Client: Which surface of the target does the binder cover?

Consultant: The target is a bacterial NAD(P)-dependent oxidoreductase of the SDR family. The binder lays its first helix against a target helix and nearby loops, and pairs its first strand with a target strand. Every structure and binding effect here is a computed prediction, not a measurement.

Client: These are the sequences.

Target: MTDFQGRTILVTGGSGGIGGATVRHLRAVNADVIAAGRSREALDAIAKETGCRTVVFDLASEEEIRTALQDVDLWGVVNCGGFGGE

Starting binder: MTKKERKKLKKNIYIKALKAMAKTGLMFAIDLSDDDIIRVFIYDEDGEIIAVIALPVSEEYLLLTEEDYIKLGKKAVKEGYDGPAVVISDN

Predicted starting complex, target first:
Amino acid sequence: MTDFQGRTILVTGGSGGIGGATVRHLRAVNADVIAAGRSREALDAIAKETGCRTVVFDLASEEEIRTALQDVDLWGVVNCGGFGGE
Amino acid sequence: MTKKERKKLKKNIYIKALKAMAKTGLMFAIDLSDDDIIRVFIYDEDGEIIAVIALPVSEEYLLLTEEDYIKLGKKAVKEGYDGPAVVISDN
């Protein structure tokens, strides 16, 4: 069993179907989750449900990715959808 | 290379890999738990791992273009790789 406690995981496509299920699962095992996507409204909903952190960025933009992650030490990334998220 | 410099290099590499892999439309995960090697796990639609791309944390892998990463991902999927951490050439 991998211990996710204290580990930060970025979930891209994190506000919809598979992404949302992934966020819920990781939060249930105490991972520090950052849910990323393009819809602030959808991300706010999953954050309210799970307590995860959120960030809005466009995966096509290296600059937006760097800005969003500049102060974050990630343990892993899970991409749950294609380019542009859900 | 200092620990801080290695972390910065690692971040530069995985951000490029994330951007490139996102364009493939594939489901994937990036394991960043190791300071010396980045592993990209590629999944099929049933959630099974079908390929693993190993990216050592080195300046050589910082120089790979977005197109290079896309080619690596597509080659790994096309060949049906199910194996160790290092799978494909970086050409």

Each round changes the incumbent, the best design so far. What does I15R do?

Consultant: Computed binding goes down sharply. Ile15, on the binder's first helix, rests against the target's Ile65 and Arg66; with arginine, no reliable pose emerges. A positive charge probably suits neither neighbour.

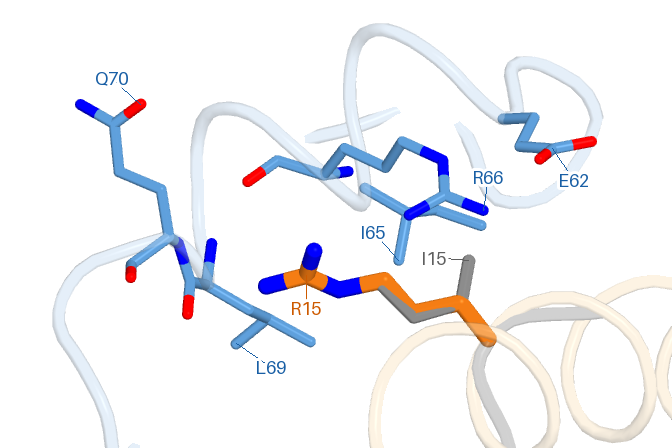
I15R laid onto the earlier pose near Ile65 and Arg66, with the old side chain gray, the new one orange and target residues blue. Dashes in these pictures mark polar contacts in a single prediction; only those that persist from model to model count as bonds in the text.

Client: And F28L, on the binder's first strand?

Consultant: Predicted binding is weaker. Both residues touch the target's Asn79 and pair with its backbone, and the variant even gains contacts elsewhere. The contacts don't explain the loss, though the ring may cover Asn79 better.

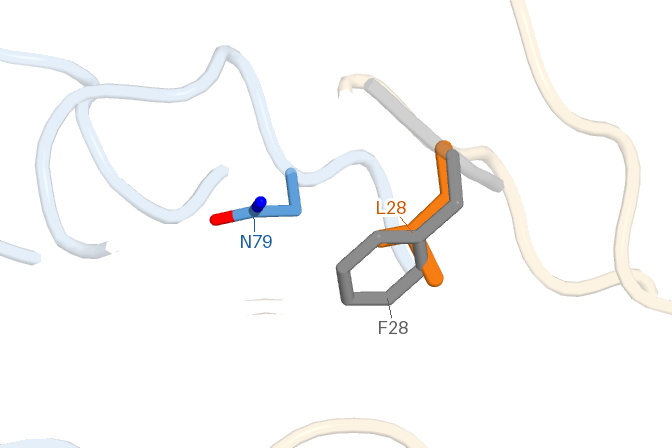
F28L beside the target's Asn79.

Client: What about L26E?

Consultant: Predicted affinity is essentially unchanged, so the incumbent stays. Either side chain at this loop position only grazes the target's Asn79 and Gly81, which may be why a charge is tolerated.

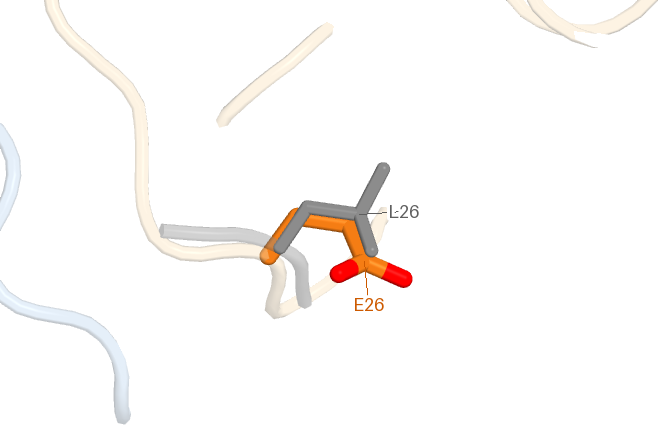
L26E, with no target residue close enough to draw.

Client: How does L32I fare?

Consultant: It is predicted to bind far worse. Leu32, in the loop after the binder's strand, nestles against the target's Leu74, Trp75 and Gly76 and forms a backbone hydrogen bond with Trp75. Isoleucine leaves the pose uncertain. It is similarly hydrophobic, so its branching next to the backbone may be the problem.

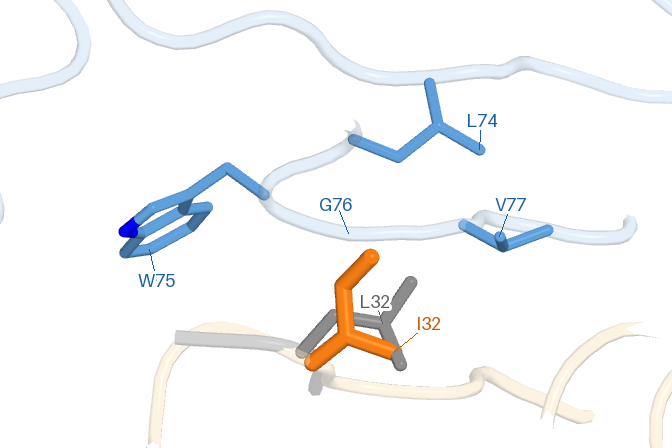
L32I laid onto the earlier pose near Leu74, Trp75 and Gly76.

Client: What happens with M27Q+A29F?

Consultant: Computed binding goes up, and this becomes the incumbent. On the binder's strand, Ala29 reaches only the target's Val78, whereas Phe29 spreads from Trp75 to Val78. Gln27, like the methionine, just brushes the target. The ring's wider coverage is the likelier cause, but this round cannot separate the substitutions.

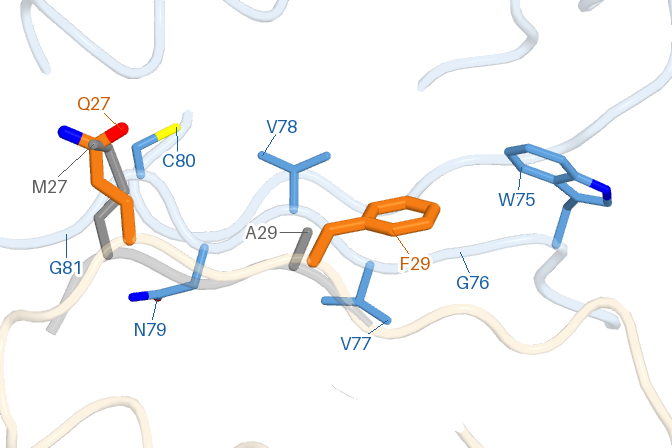
M27Q+A29F along the target from Trp75 to Gly81.

Client: And K19M?

Consultant: Predicted affinity increases, so Met19 is carried forward. On the binder's helix, lysine touches the target's Ala60 and Glu62; methionine keeps both and adds Ser61 and Ile65. Despite the nearby acid, a flexible nonpolar chain seems to fit better than a positive one.

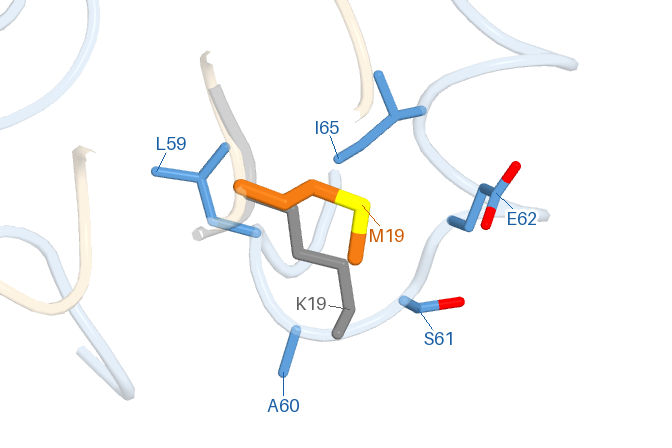
K19M beside Ala60, Ser61, Glu62 and Ile65.

Client: What about L62E, in the binder's second helix?

Consultant: Predicted binding stays about level, and the substitution is not kept. Neither residue has lasting contact with the target. The binder's Ser33 gains a backbone hydrogen bond with the target's Trp75, to no evident benefit.

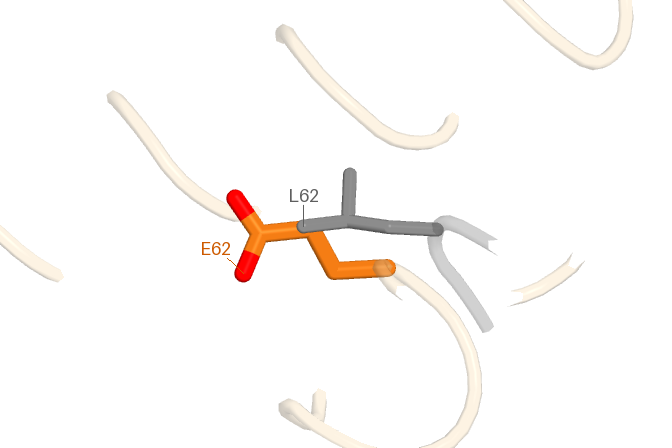
L62E, with no target residue near enough to show.

Client: What comes of K11A+L18E, both on the first helix?

Consultant: Predicted binding is much weaker. Alanine gives up Lys11's hydrogen bonds to the target backbone at Leu69 and Val72. Glu18 trades leucine's contact with the target's Leu59 and Val77 for a hydrogen bond to Thr12. Burying a charge there is probably costly, though either substitution could contribute.

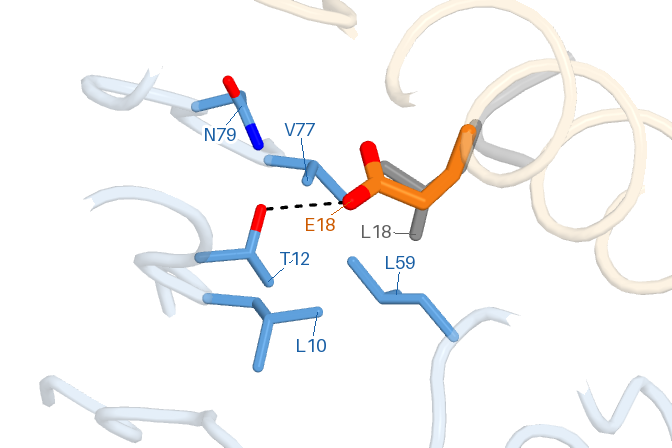
L18E among Thr12, Leu59 and Val77.

Client: And Y14L+F29A?

Consultant: Computed binding goes down. The helix residue Tyr14 leans on the target's Leu74, which leucine hardly reaches, and Ala29 only skims Val77 and Val78. The pose also shifts. Both substitutions remove a ring, and their effects can't be told apart.

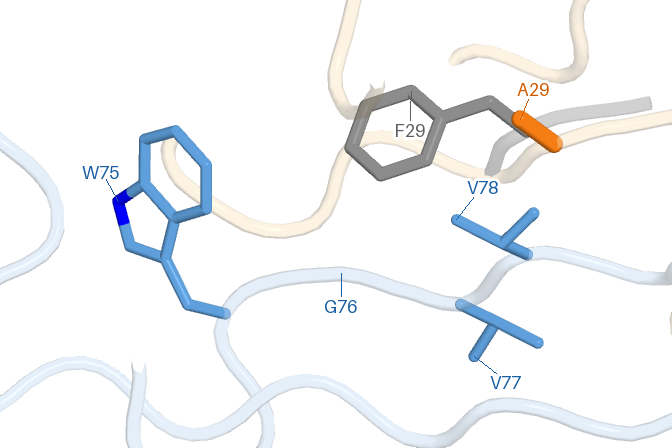
F29A beside the target from Trp75 to Val78.

Client: What does F29E do alone?

Consultant: Predicted affinity decreases. Glutamate keeps only the target's Val78 from the stretch that phenylalanine covers, and the binder's Leu18 loses Val77. This isolates position 29 and suggests that a broad nonpolar face suits it.

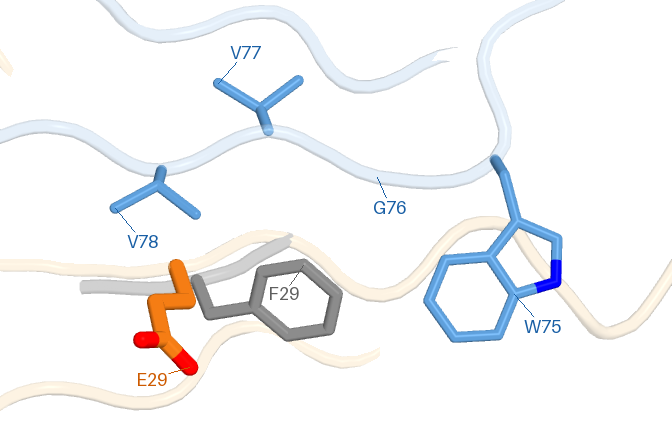
F29E beside Trp75, Gly76, Val77 and Val78.

Client: How about K11L+M21Y?

Consultant: The pair is predicted to bind better, and both enter the incumbent. Leu11 replaces lysine's hydrogen bonds to the target backbone with nonpolar contact against Leu69 and Gln70. Position 21, on the same helix, has no consistent target contact before or after. Leucine is the more visible explanation, but tyrosine could help indirectly.

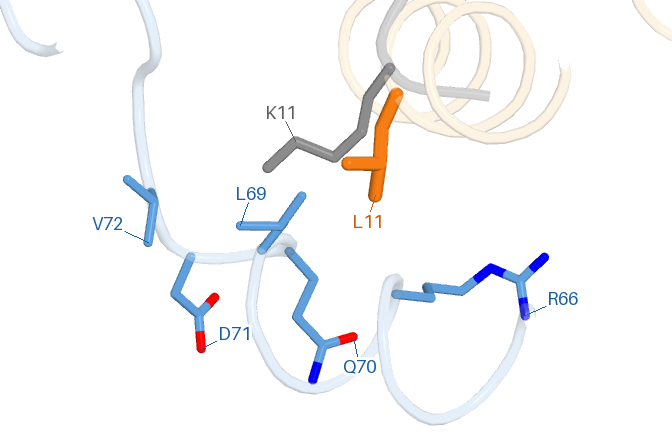
K11L near Leu69, Gln70 and Val72.

Client: What about L18G+M19S?

Consultant: Computed binding goes down steeply. Gly18 loses the target's Leu59, and Ser19 abandons Ala60, Ser61, Glu62 and Ile65, only just reaching Leu59. Together they strip nonpolar surface from the helix, and glycine may also loosen it.

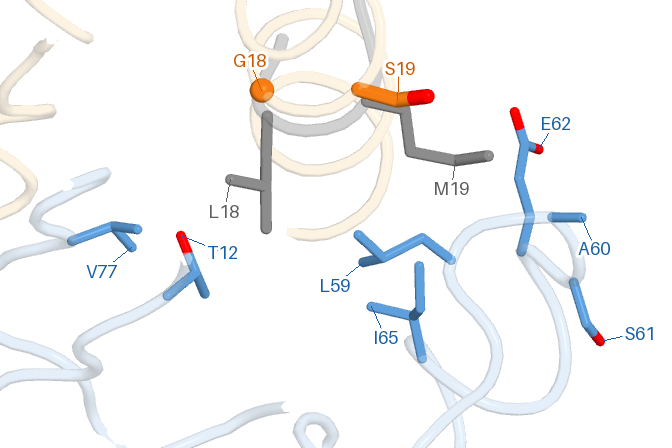
L18G+M19S near Leu59, Ala60, Glu62 and Ile65.

Client: And L11K+F29H?

Consultant: Predicted binding is weaker. Lys11 recovers its hydrogen bonds to the target backbone, and the binder's Lys7 forms a salt bridge with the target's Asp73. But Leu11's nonpolar contacts go, and His29 touches only Val78, where phenylalanine here also reaches Phe4 and Trp75 through Val77. The polar gains apparently don't make up for the combined loss.

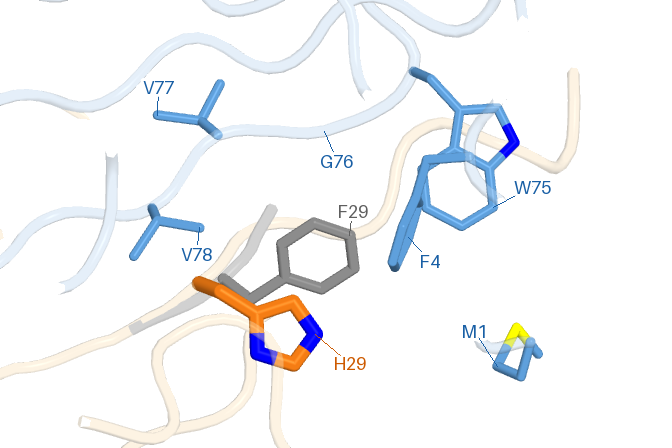
F29H near Phe4 and the stretch from Trp75 to Val78.

Client: What does S89L do, near the binder's C-terminus?

Consultant: It is predicted to bind worse. Ser89 lightly touches the target's Thr22 and His25, while leucine settles against nothing, and the binder's Leu32 loses its side-chain contact with Trp75. The contacts offer no clear mechanism.

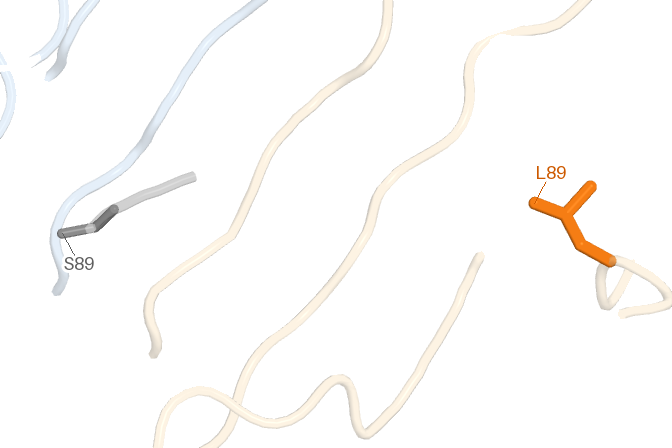
S89L, with the old binder laid onto the new pose and no target residue close enough to draw.

Client: And I15T+S89T?

Consultant: Predicted affinity decreases. Thr15 keeps the target's Ile65 and Arg66 and adds Glu62, which the binder's Lys16 now meets too, while Thr89 rests on Thr22. Added contacts evidently aren't enough. Position 15 may need isoleucine's hydrophobicity, though Thr89 could share the blame.

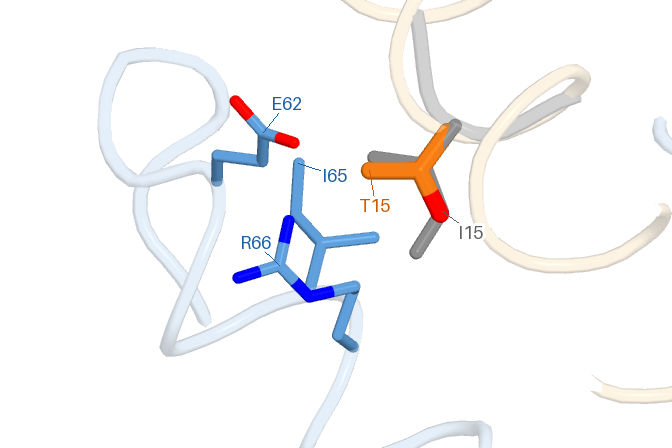
I15T beside Glu62, Ile65 and Arg66.

Client: How does L11Y+Q27I fare?

Consultant: Computed binding goes down. Tyr11 keeps the target's Leu69 and Gln70 and adds Arg66, with a hydrogen bond to its backbone, while Ile27 reaches the target's Ile18. However, the binder's Gly25 loses its backbone hydrogen bond with Gly82. The new side chains may disturb the fit, but neither is isolated.

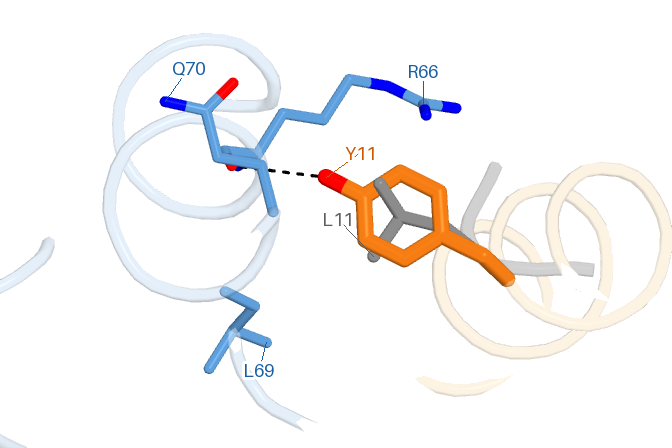
L11Y against Arg66, Leu69 and Gln70.

Client: And K16A+L32S?

Consultant: This variant is predicted to bind much worse. The helix residue Lys16 only grazes the target's Glu62, so alanine seems to give up little. Ser32 hydrogen-bonds to the backbone of Leu74 and Trp75 but loses leucine's nonpolar contact, and the bond from Gly25 to the target's Gly82 goes again. Given the L32I result, position 32 is the likelier cause.

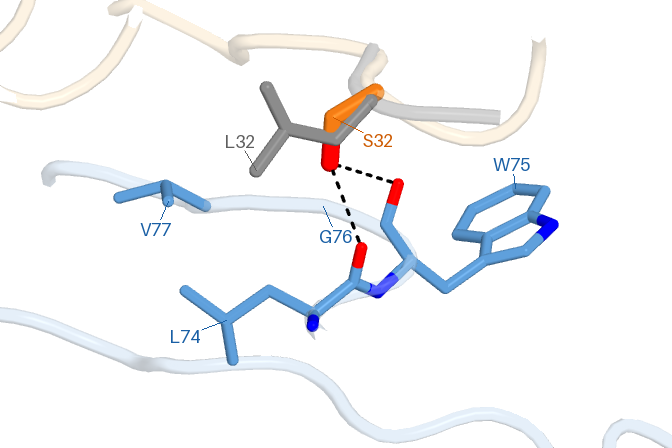
L32S beside Leu74, Trp75 and Gly76.

Client: Which design comes out best overall?

Consultant: The one carrying K11L+K19M+M21Y+M27Q+A29F. Its predicted binding is far stronger than the starting binder's, and its interface is modelled with confidence.

Final binder: MTKKERKKLKLNIYIKALMAYAKTGLQFFIDLSDDDIIRVFIYDEDGEIIAVIALPVSEEYLLLTEEDYIKLGKKAVKEGYDGPAVVISDN

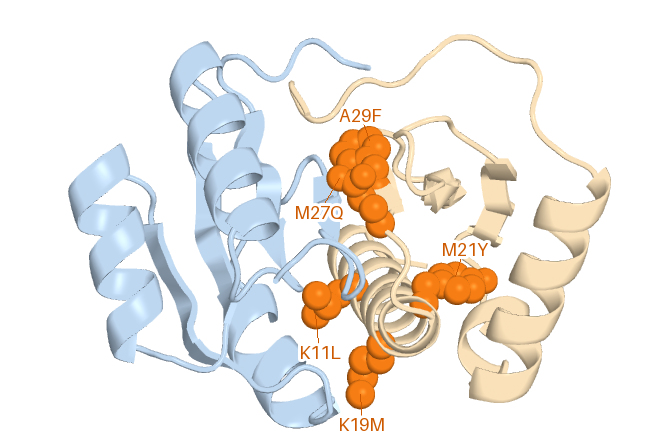
The final complex, with the target pale blue, the binder pale orange and the changed side chains as orange spheres.

Client: So what does this target want from a binder?

Consultant: The predictions favor a largely nonpolar helix face beside a paired strand. On the binder's helix, that means Leu11 against the target's Leu69 and Gln70, Tyr14 against Leu74, Ile15 against Ile65 and Arg66, Leu18 against Leu59, and Met19 across Ala60, Ser61, Glu62 and Ile65. The binder's Asn12 adds a hydrogen bond to Arg66.

Along the strand and its loops, they favor backbone pairing of the binder's Gly25, Phe28, Ile30 and Leu32 with the target's Gly82, Asn79, Val77 and Trp75, respectively. They prefer phenylalanine at 28 and 29, the latter covering Phe4 and Trp75 through Val78, and leucine specifically at 32. Support for positions 11, 14 and 18 is less direct, since it comes from paired substitutions.

They argue against charge at binder positions 15, 29 and probably 18, against shrinking the nonpolar side chains that carry the interface, and against leucine at 89. Glutamate is tolerated at the peripheral positions 26 and 62, but on this surface, extra hydrogen bonds do not appear to replace a close nonpolar fit.